A lone tryptophan stands out among the leucines and charged side chains at this site on orotate phosphoribosyltransferase from Pseudomonadota. The binder is a helical, 64-residue minibinder, and each candidate is compared with the current lead, the best design up to that point. All structures and shifts in binding described here are computed predictions, not experimental observations.

Target sequence: MFKSHIAEDILAEHLVSHGAVSFLTEAPMRLKSGLITPIYVDNRTLTAFPDAWRDIIETMASRVAELNLEFDVVAGVEGAGVSHAAALAYRLSKPSIFVRQTAKTYGNHSRVEGASVKGKRVLIIEDHISTGLSLLSAVEALKAEGAEVTDCLAITSFGIDETTKLFKKENVVCHEMLDFSKVLDKAVEMGKLTAEEKSTLGDWLQNPWTWAARHAITPTGSEN

Starting binder, for which no reliable binding mode is predicted: MKSFAQLALDYALAIMEDNGIKDPEIVRQMEDLRDELEAQGATDDQVFEGFAPFFMRLEILADQ

Structure prediction before any mutation:
Amino acid sequence: MFKSHIAEDILAEHLVSHGAVSFLTEAPMRLKSGLITPIYVDNRTLTAFPDAWRDIIETMASRVAELNLEFDVVAGVEGAGVSHAAALAYRLSKPSIFVRQTAKTYGNHSRVEGASVKGKRVLIIEDHISTGLSLLSAVEALKAEGAEVTDCLAITSFGIDETTKLFKKENVVCHEMLDFSKVLDKAVEMGKLTAEEKSTLGDWLQNPWTWAARHAITPTGSEN
Amino acid sequence: MKSFAQLALDYALAIMEDNGIKDPEIVRQMEDLRDELEAQGATDDQVFEGFAPFFMRLEILADQ
């Protein structure tokens, strides 16, 4: 059984308790995009915890119904989106495919694996949206194969303004299962984050691209 | 149908717009990079590597 508000609180507890979110306030890292972040998200860790993963997939299924999303195929963004998309597709009795990070070196050189998407409506699934460039790249690959892509589900998103602007330009709406502010609140409640650290992370979330320069931050690691 | 290099350029231009950065030389350099990456058939990783210095420059400029 699922209700929207209860699911967010339960999902936030899953993310914090299983370490899907790492708080790097003392050791910010640089993502592949160049963005310096004090928060690292890898919701793939949740697939090792079947109860948590089930709650995530059931939340996605409920959001599909709540939003009246209509689609023919579920696609995952390689790599982290693939497992979630496959589980959701199975749950909904829909075809499952995924979009590669790189084109095949042989054959038709397509980035789309599994089935043709020509003339199909595709629901695209991502694990977490940071800049959203990987998602948008996957959307363009699907559209080049003749798909219609209007909606994405993601577990979490940073909600970066520039990302949202490009989503609108590409006519894609992203639906996160969990407001990231709820993750921060839960982390404080569970003693994983202090209120002062949460304030710092809130500042970053409001202006991620200016944060490091505004605070003279030098990253200590890279996502590579 | 947009290349990943074009998507990266569009993202950089959005950063400039949102932060009031007016620098035609940076735009021209990024457009040249996009053209080079497209001509080379660059992978997504190569596009990220190429644009990362520009994102870093824009981060500094946006603080001004």

## Candidate 1: position 1

Met1His outperforms the start in silico by a wide margin and becomes the current lead. The binder now has a well-defined placement, with its N-terminal histidine against target Lys143 and Ala144. The ring may help anchor this end of the chain, though the start offers no dependable contacts for comparison.

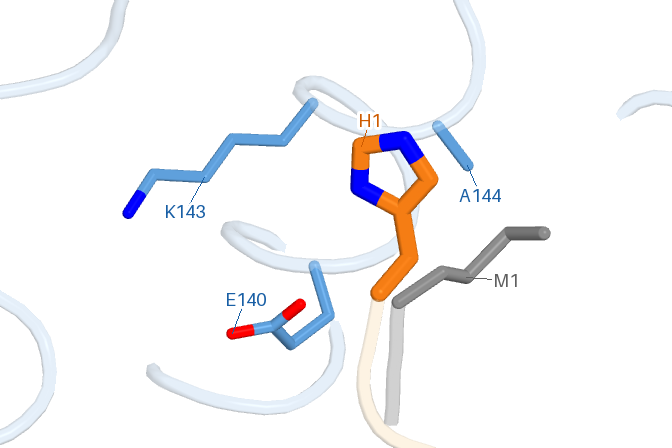
Met1His near target Glu140, Lys143 and Ala144, with the old side chain in gray, the new one in orange and target residues in blue. Dashes in these pictures mark polar contacts in a single prediction; only those that persist from model to model count as bonds in the text.

## Candidate 2: positions 2 and 44

With Lys2His + Asp44Trp, the modelled interaction gets much weaker. In the lead, binder Lys2 forms a salt bridge with target Glu170, while binder Asp44 pairs with target Arg111 and hydrogen-bonds to Ser137. The candidate cannot be placed reliably. Losing these complementary charges is a plausible cause, but neither change is tested alone.

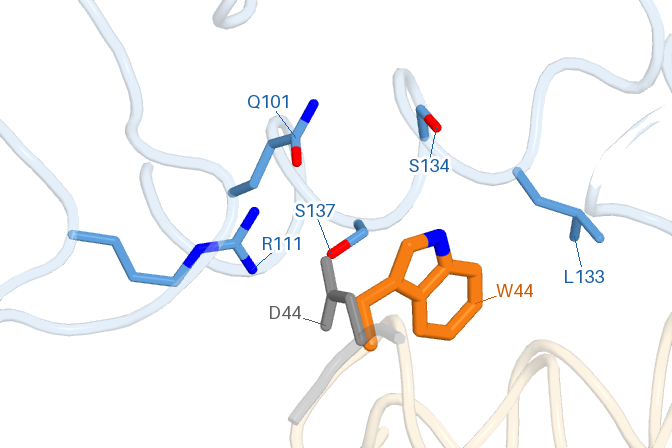
Asp44Trp with target Arg111, Ser134 and Ser137.

## Candidate 3: position 59

Glu59Tyr underperforms badly in silico. The binder's glutamate rests against target Trp209, whereas the tyrosine version finds no convincing fit. An aromatic ring might seem a natural partner for tryptophan, but it may be too bulky or rigid here.

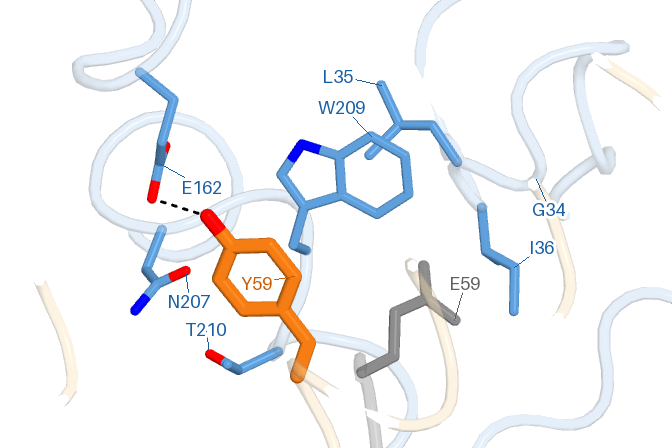
Glu59Tyr with target Gly34, Leu35, Ile36 and Trp209.

## Candidate 4: positions 8 and 15

Ala8Trp + Ile15Met greatly weakens the modelled interaction. In the lead, binder Ala8 just grazes target Leu133, and binder Ile15 lies against target Glu162 and Trp209. After the changes, the binding mode is uncertain. Crowding by tryptophan, loss of isoleucine's compact shape, or both could be responsible.

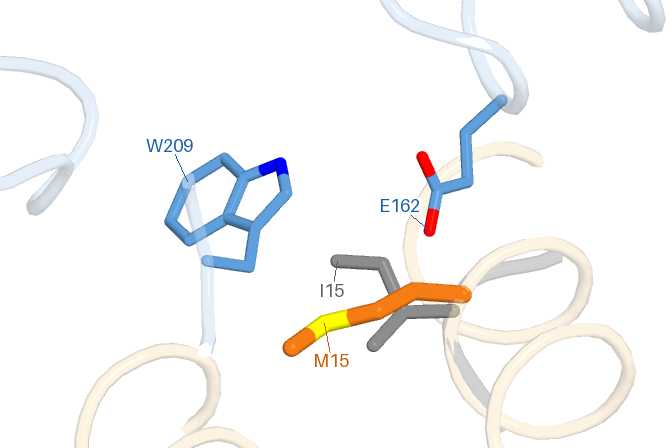
Ile15Met beside target Glu162 and Trp209.

## Candidate 5: positions 14 and 45

Ala14Gln + Asp45Pro underperforms the lead in silico. Glutamine keeps alanine's contact with target Glu162, reaches Lys165 and hydrogen-bonds to Lys169. Proline, however, gives up the aspartate's salt bridge to target Lys32 and only brushes Thr102. That loss, or proline's strain on the binder's third helix, may outweigh the added contacts.

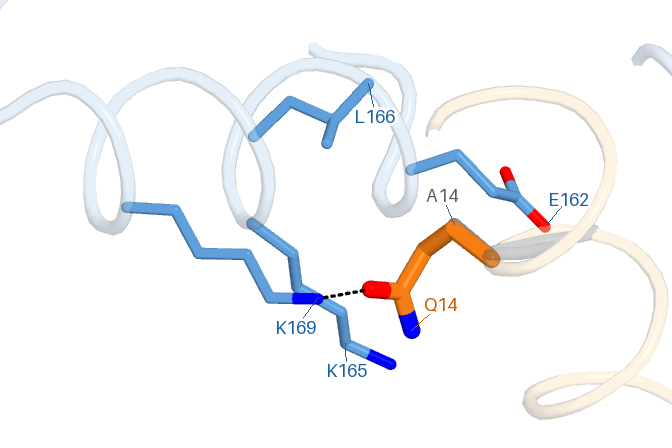
Ala14Gln among target Glu162, Lys165, Leu166 and Lys169.

## Candidate 6: position 4

Phe4Met makes the modelled interaction weaker. Phenylalanine, in the binder's first helix, covers target Leu133 and Ser137, while methionine reaches only Leu133. A broad ring seems to suit this surface better than a flexible chain.

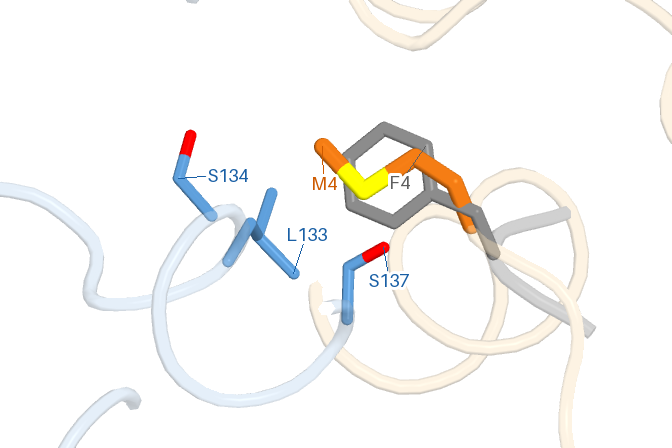
Phe4Met facing target Leu133, Ser134 and Ser137.

## Candidate 7: position 11

Tyr11Phe underperforms in silico. The binder's ring still sits among target Thr131, Leu133, Glu162, Leu166 and Trp209, but the hydrogen bonds to Thr163 and Trp209 disappear, as does the packing against Thr163. Since only the hydroxyl is removed, its polar contacts probably account for the difference.

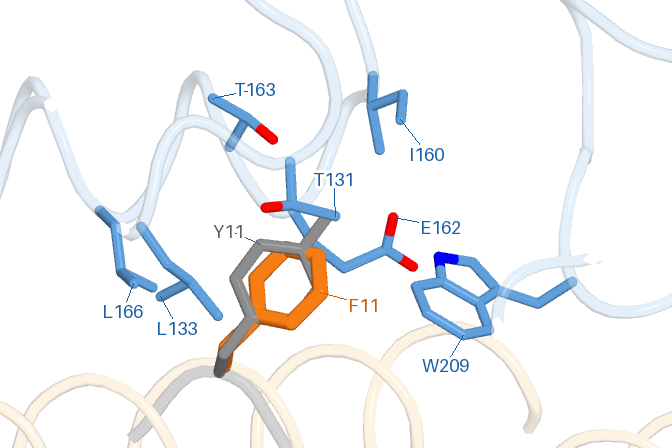
Tyr11Phe with target Thr131, Leu133, Thr163, Leu166 and Trp209.

## Candidate 8: position 7

With Leu7Glu, the modelled interaction weakens sharply. The binder's leucine lies against target Leu136, Ser137 and Glu170, and the glutamate version has no trustworthy placement. A carboxylate here would likely be both poorly solvated and repelled by Glu170. The lead still carries only Met1His.

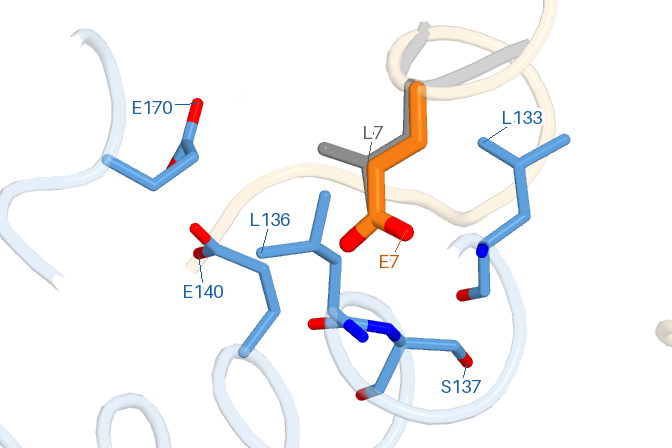
Leu7Glu, superimposed on the earlier design's pose, near target Leu136, Ser137, Glu140 and Glu170.

## Candidate 9: position 19

Asn19His outperforms the current lead in silico and is carried forward. The binder's asparagine only skims target Glu162, Asn207 and Thr210, whereas histidine hydrogen-bonds to Glu162. Its longer reach may bring a donor within range of the carboxylate.

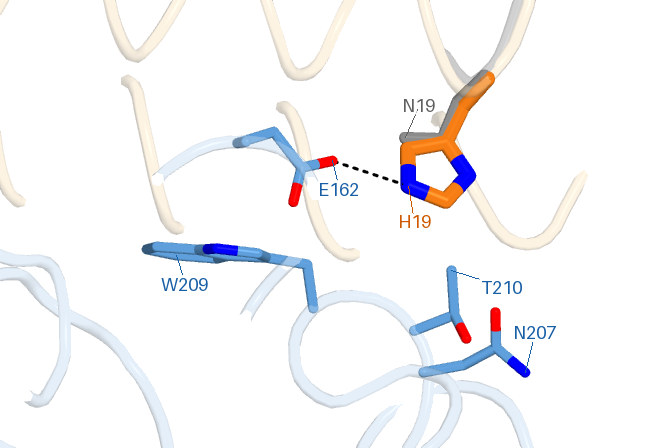
Asn19His near target Glu162, Asn207, Trp209 and Thr210.

## Candidate 10: position 4

Phe4Thr underperforms heavily in silico. Threonine hydrogen-bonds to target Ser137 but loses the ring's contact with Leu133. Farther away, binder Phe48 leaves target Lys32 and Ser33, and binder Glu59 loses the salt bridge it makes with target Arg30 in this lead. Taken with the methionine result, this suggests that hydrophobic bulk here helps seat the whole binder.

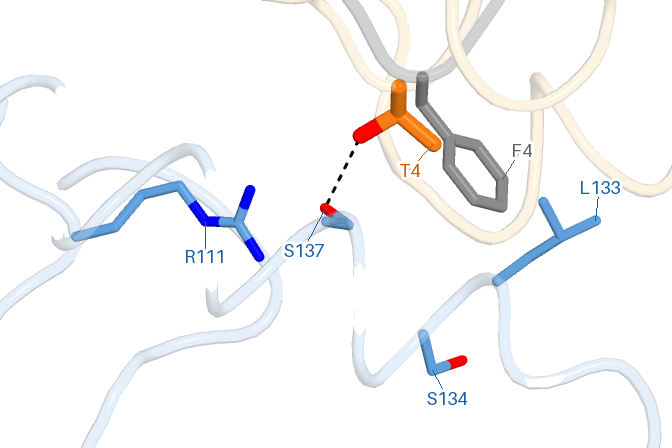
Phe4Thr with target Arg111, Leu133, Ser134 and Ser137.

## Candidate 11: position 15

Ile15Trp leaves the modelled interaction far weaker. Isoleucine fits against target Glu162 and Trp209, but with tryptophan no dependable complex emerges. Together with candidate 4, this is consistent with a space that prefers a compact, branched side chain.

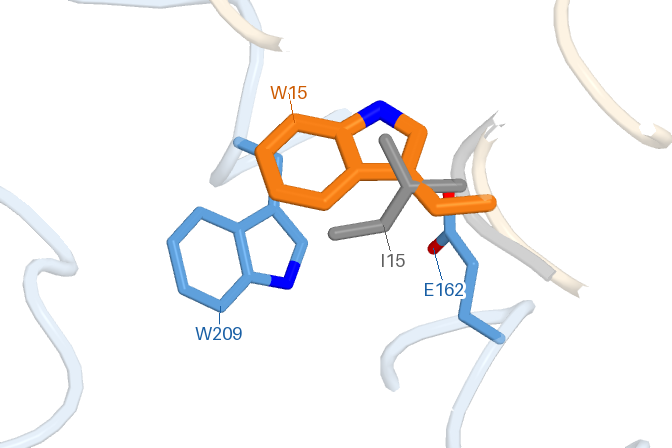
Ile15Trp beside target Glu162 and Trp209.

## Candidate 12: positions 7 and 18

Leu7Tyr + Asp18Pro underperforms by a large margin in silico. Tyrosine keeps contact with target Leu136, trades Ser137 for Glu140 and hydrogen-bonds to Glu170. Proline removes the aspartate's salt bridge to target Lys165 and may distort the binder's first helix. Hydrogen bonds from binder His1 to the target Lys143 backbone and from binder Tyr11 to target Thr163 also vanish, suggesting a shift that either change could cause.

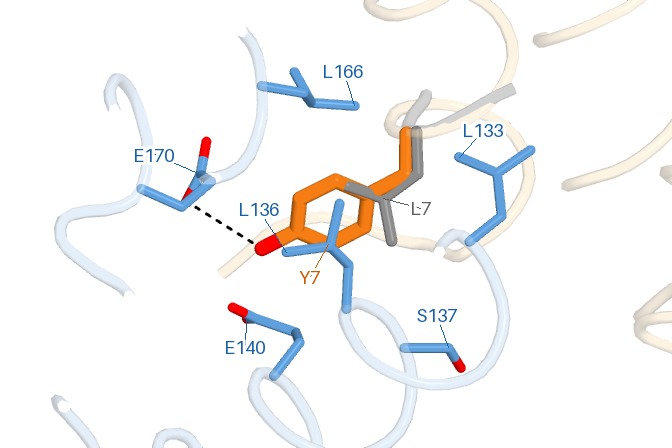
Leu7Tyr near target Leu136, Ser137, Glu140 and Glu170.

## Candidate 13: position 14

With Ala14Ile, the modelled interaction gets much stronger, and the change is kept. Alanine touches only target Glu162, while isoleucine extends to Lys165 and Leu166. It probably fills a gap lined by leucine and the hydrocarbon stems of the charged residues. Elsewhere, binder Leu7, Phe55 and Met56 gain contacts with target Glu170, Ser33 and Gly34, respectively.

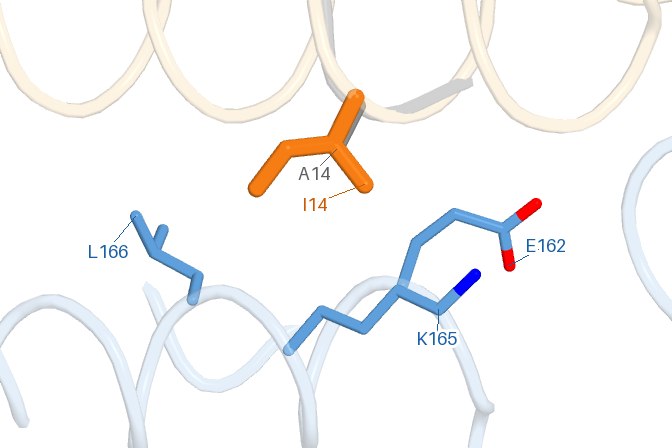
Ala14Ile with target Glu162, Lys165 and Leu166.

## Candidate 14: positions 8 and 59

Ala8Asn + Glu59Gln outperforms the lead in silico, and both changes are retained. Asparagine sits more fully against target Leu133 than alanine does. Glutamine gives up the salt bridge to target Arg30 but keeps the Trp209 contact and the hydrogen bond to the Ile36 backbone. It also bonds to the target's Gly34 backbone and nestles against Leu35 and Ile36.

An amide can both donate and accept hydrogen bonds, which plausibly suits this exposed strand. The gain cannot be assigned to either change alone, however.

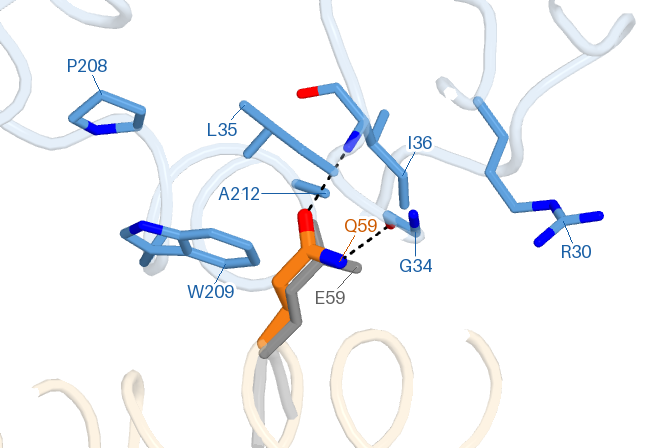
Glu59Gln with target Arg30, Gly34, Leu35, Ile36 and Trp209.

## Candidate 15: position 14

Ile14Arg weakens the modelled interaction. Arginine still meets target Glu162 and Lys165, but it loses Leu166 and brings its positive charge close to Lys165. Of the residues tried at this position, only isoleucine engages Leu166, which supports a role for nonpolar packing.

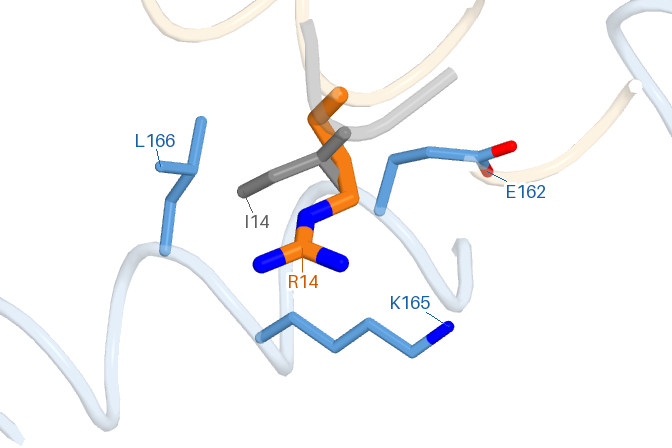
Ile14Arg with target Glu162, Lys165 and Leu166.

## Candidate 16: position 59

Gln59Leu underperforms severely in silico. Leucine retains contact with target Trp209, but its side chain cannot hydrogen-bond to the backbone of Gly34 or Ile36. Other contacts go too, including the salt bridge between binder Asp44 and target Arg111. As with tyrosine earlier, a nonpolar surface for the tryptophan appears insufficient.

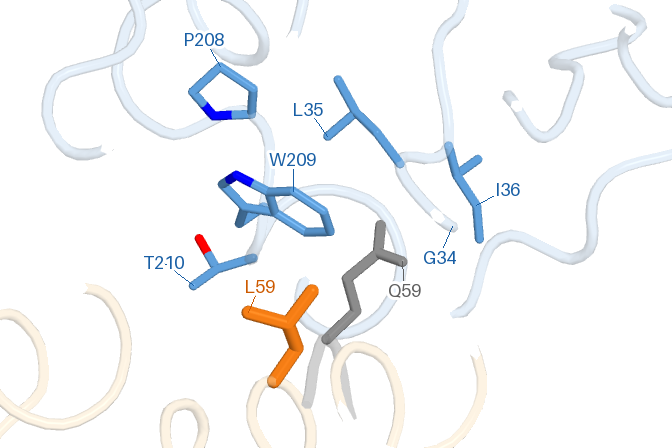
Gln59Leu near target Gly34, Leu35, Ile36 and Trp209.

## The final design

The best design overall is candidate 14, which carries Met1His + Ala8Asn + Ala14Ile + Asn19His + Glu59Gln. It far outperforms the start in silico, and its interface is predicted with confidence.

Final binder: HKSFAQLNLDYALIIMEDHGIKDPEIVRQMEDLRDELEAQGATDDQVFEGFAPFFMRLQILADQ

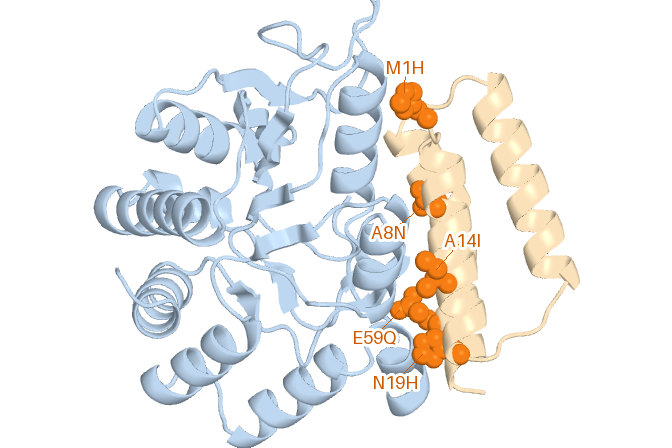
The whole final complex, with the target in pale blue, the binder in pale orange and side chains that differ from the start as orange spheres.

## What this target wants

Along the binder's first helix, the predictions favor closely fitted nonpolar side chains facing target Leu133, Leu136, Leu166 and Trp209. These are phenylalanine at 4, leucine at 7, isoleucine at 14 and 15, and tyrosine at 11, whose hydroxyl bonds to target Thr163 and Trp209. Histidines are favored on either side, at 1 for packing and at 19 for a hydrogen bond to target Glu162.

On the binder's third helix, the favored design uses glutamine at 59 to bond with the target's strand backbone, a choice that arrives together with asparagine at 8 in the first helix. It also keeps salt bridges from binder Lys2, Asp18, Asp44 and Asp45 to target Glu170, Lys165, Arg111 and Lys32, respectively, although none is tested in isolation.

The predictions argue against smaller side chains at 4, negative charge at 7, loss of the hydroxyl at 11, arginine at 14, tryptophan at 15, and tyrosine or leucine at 59. Helical prolines and tryptophan at 8 or 44 also look unfavorable, but that evidence comes only from paired changes.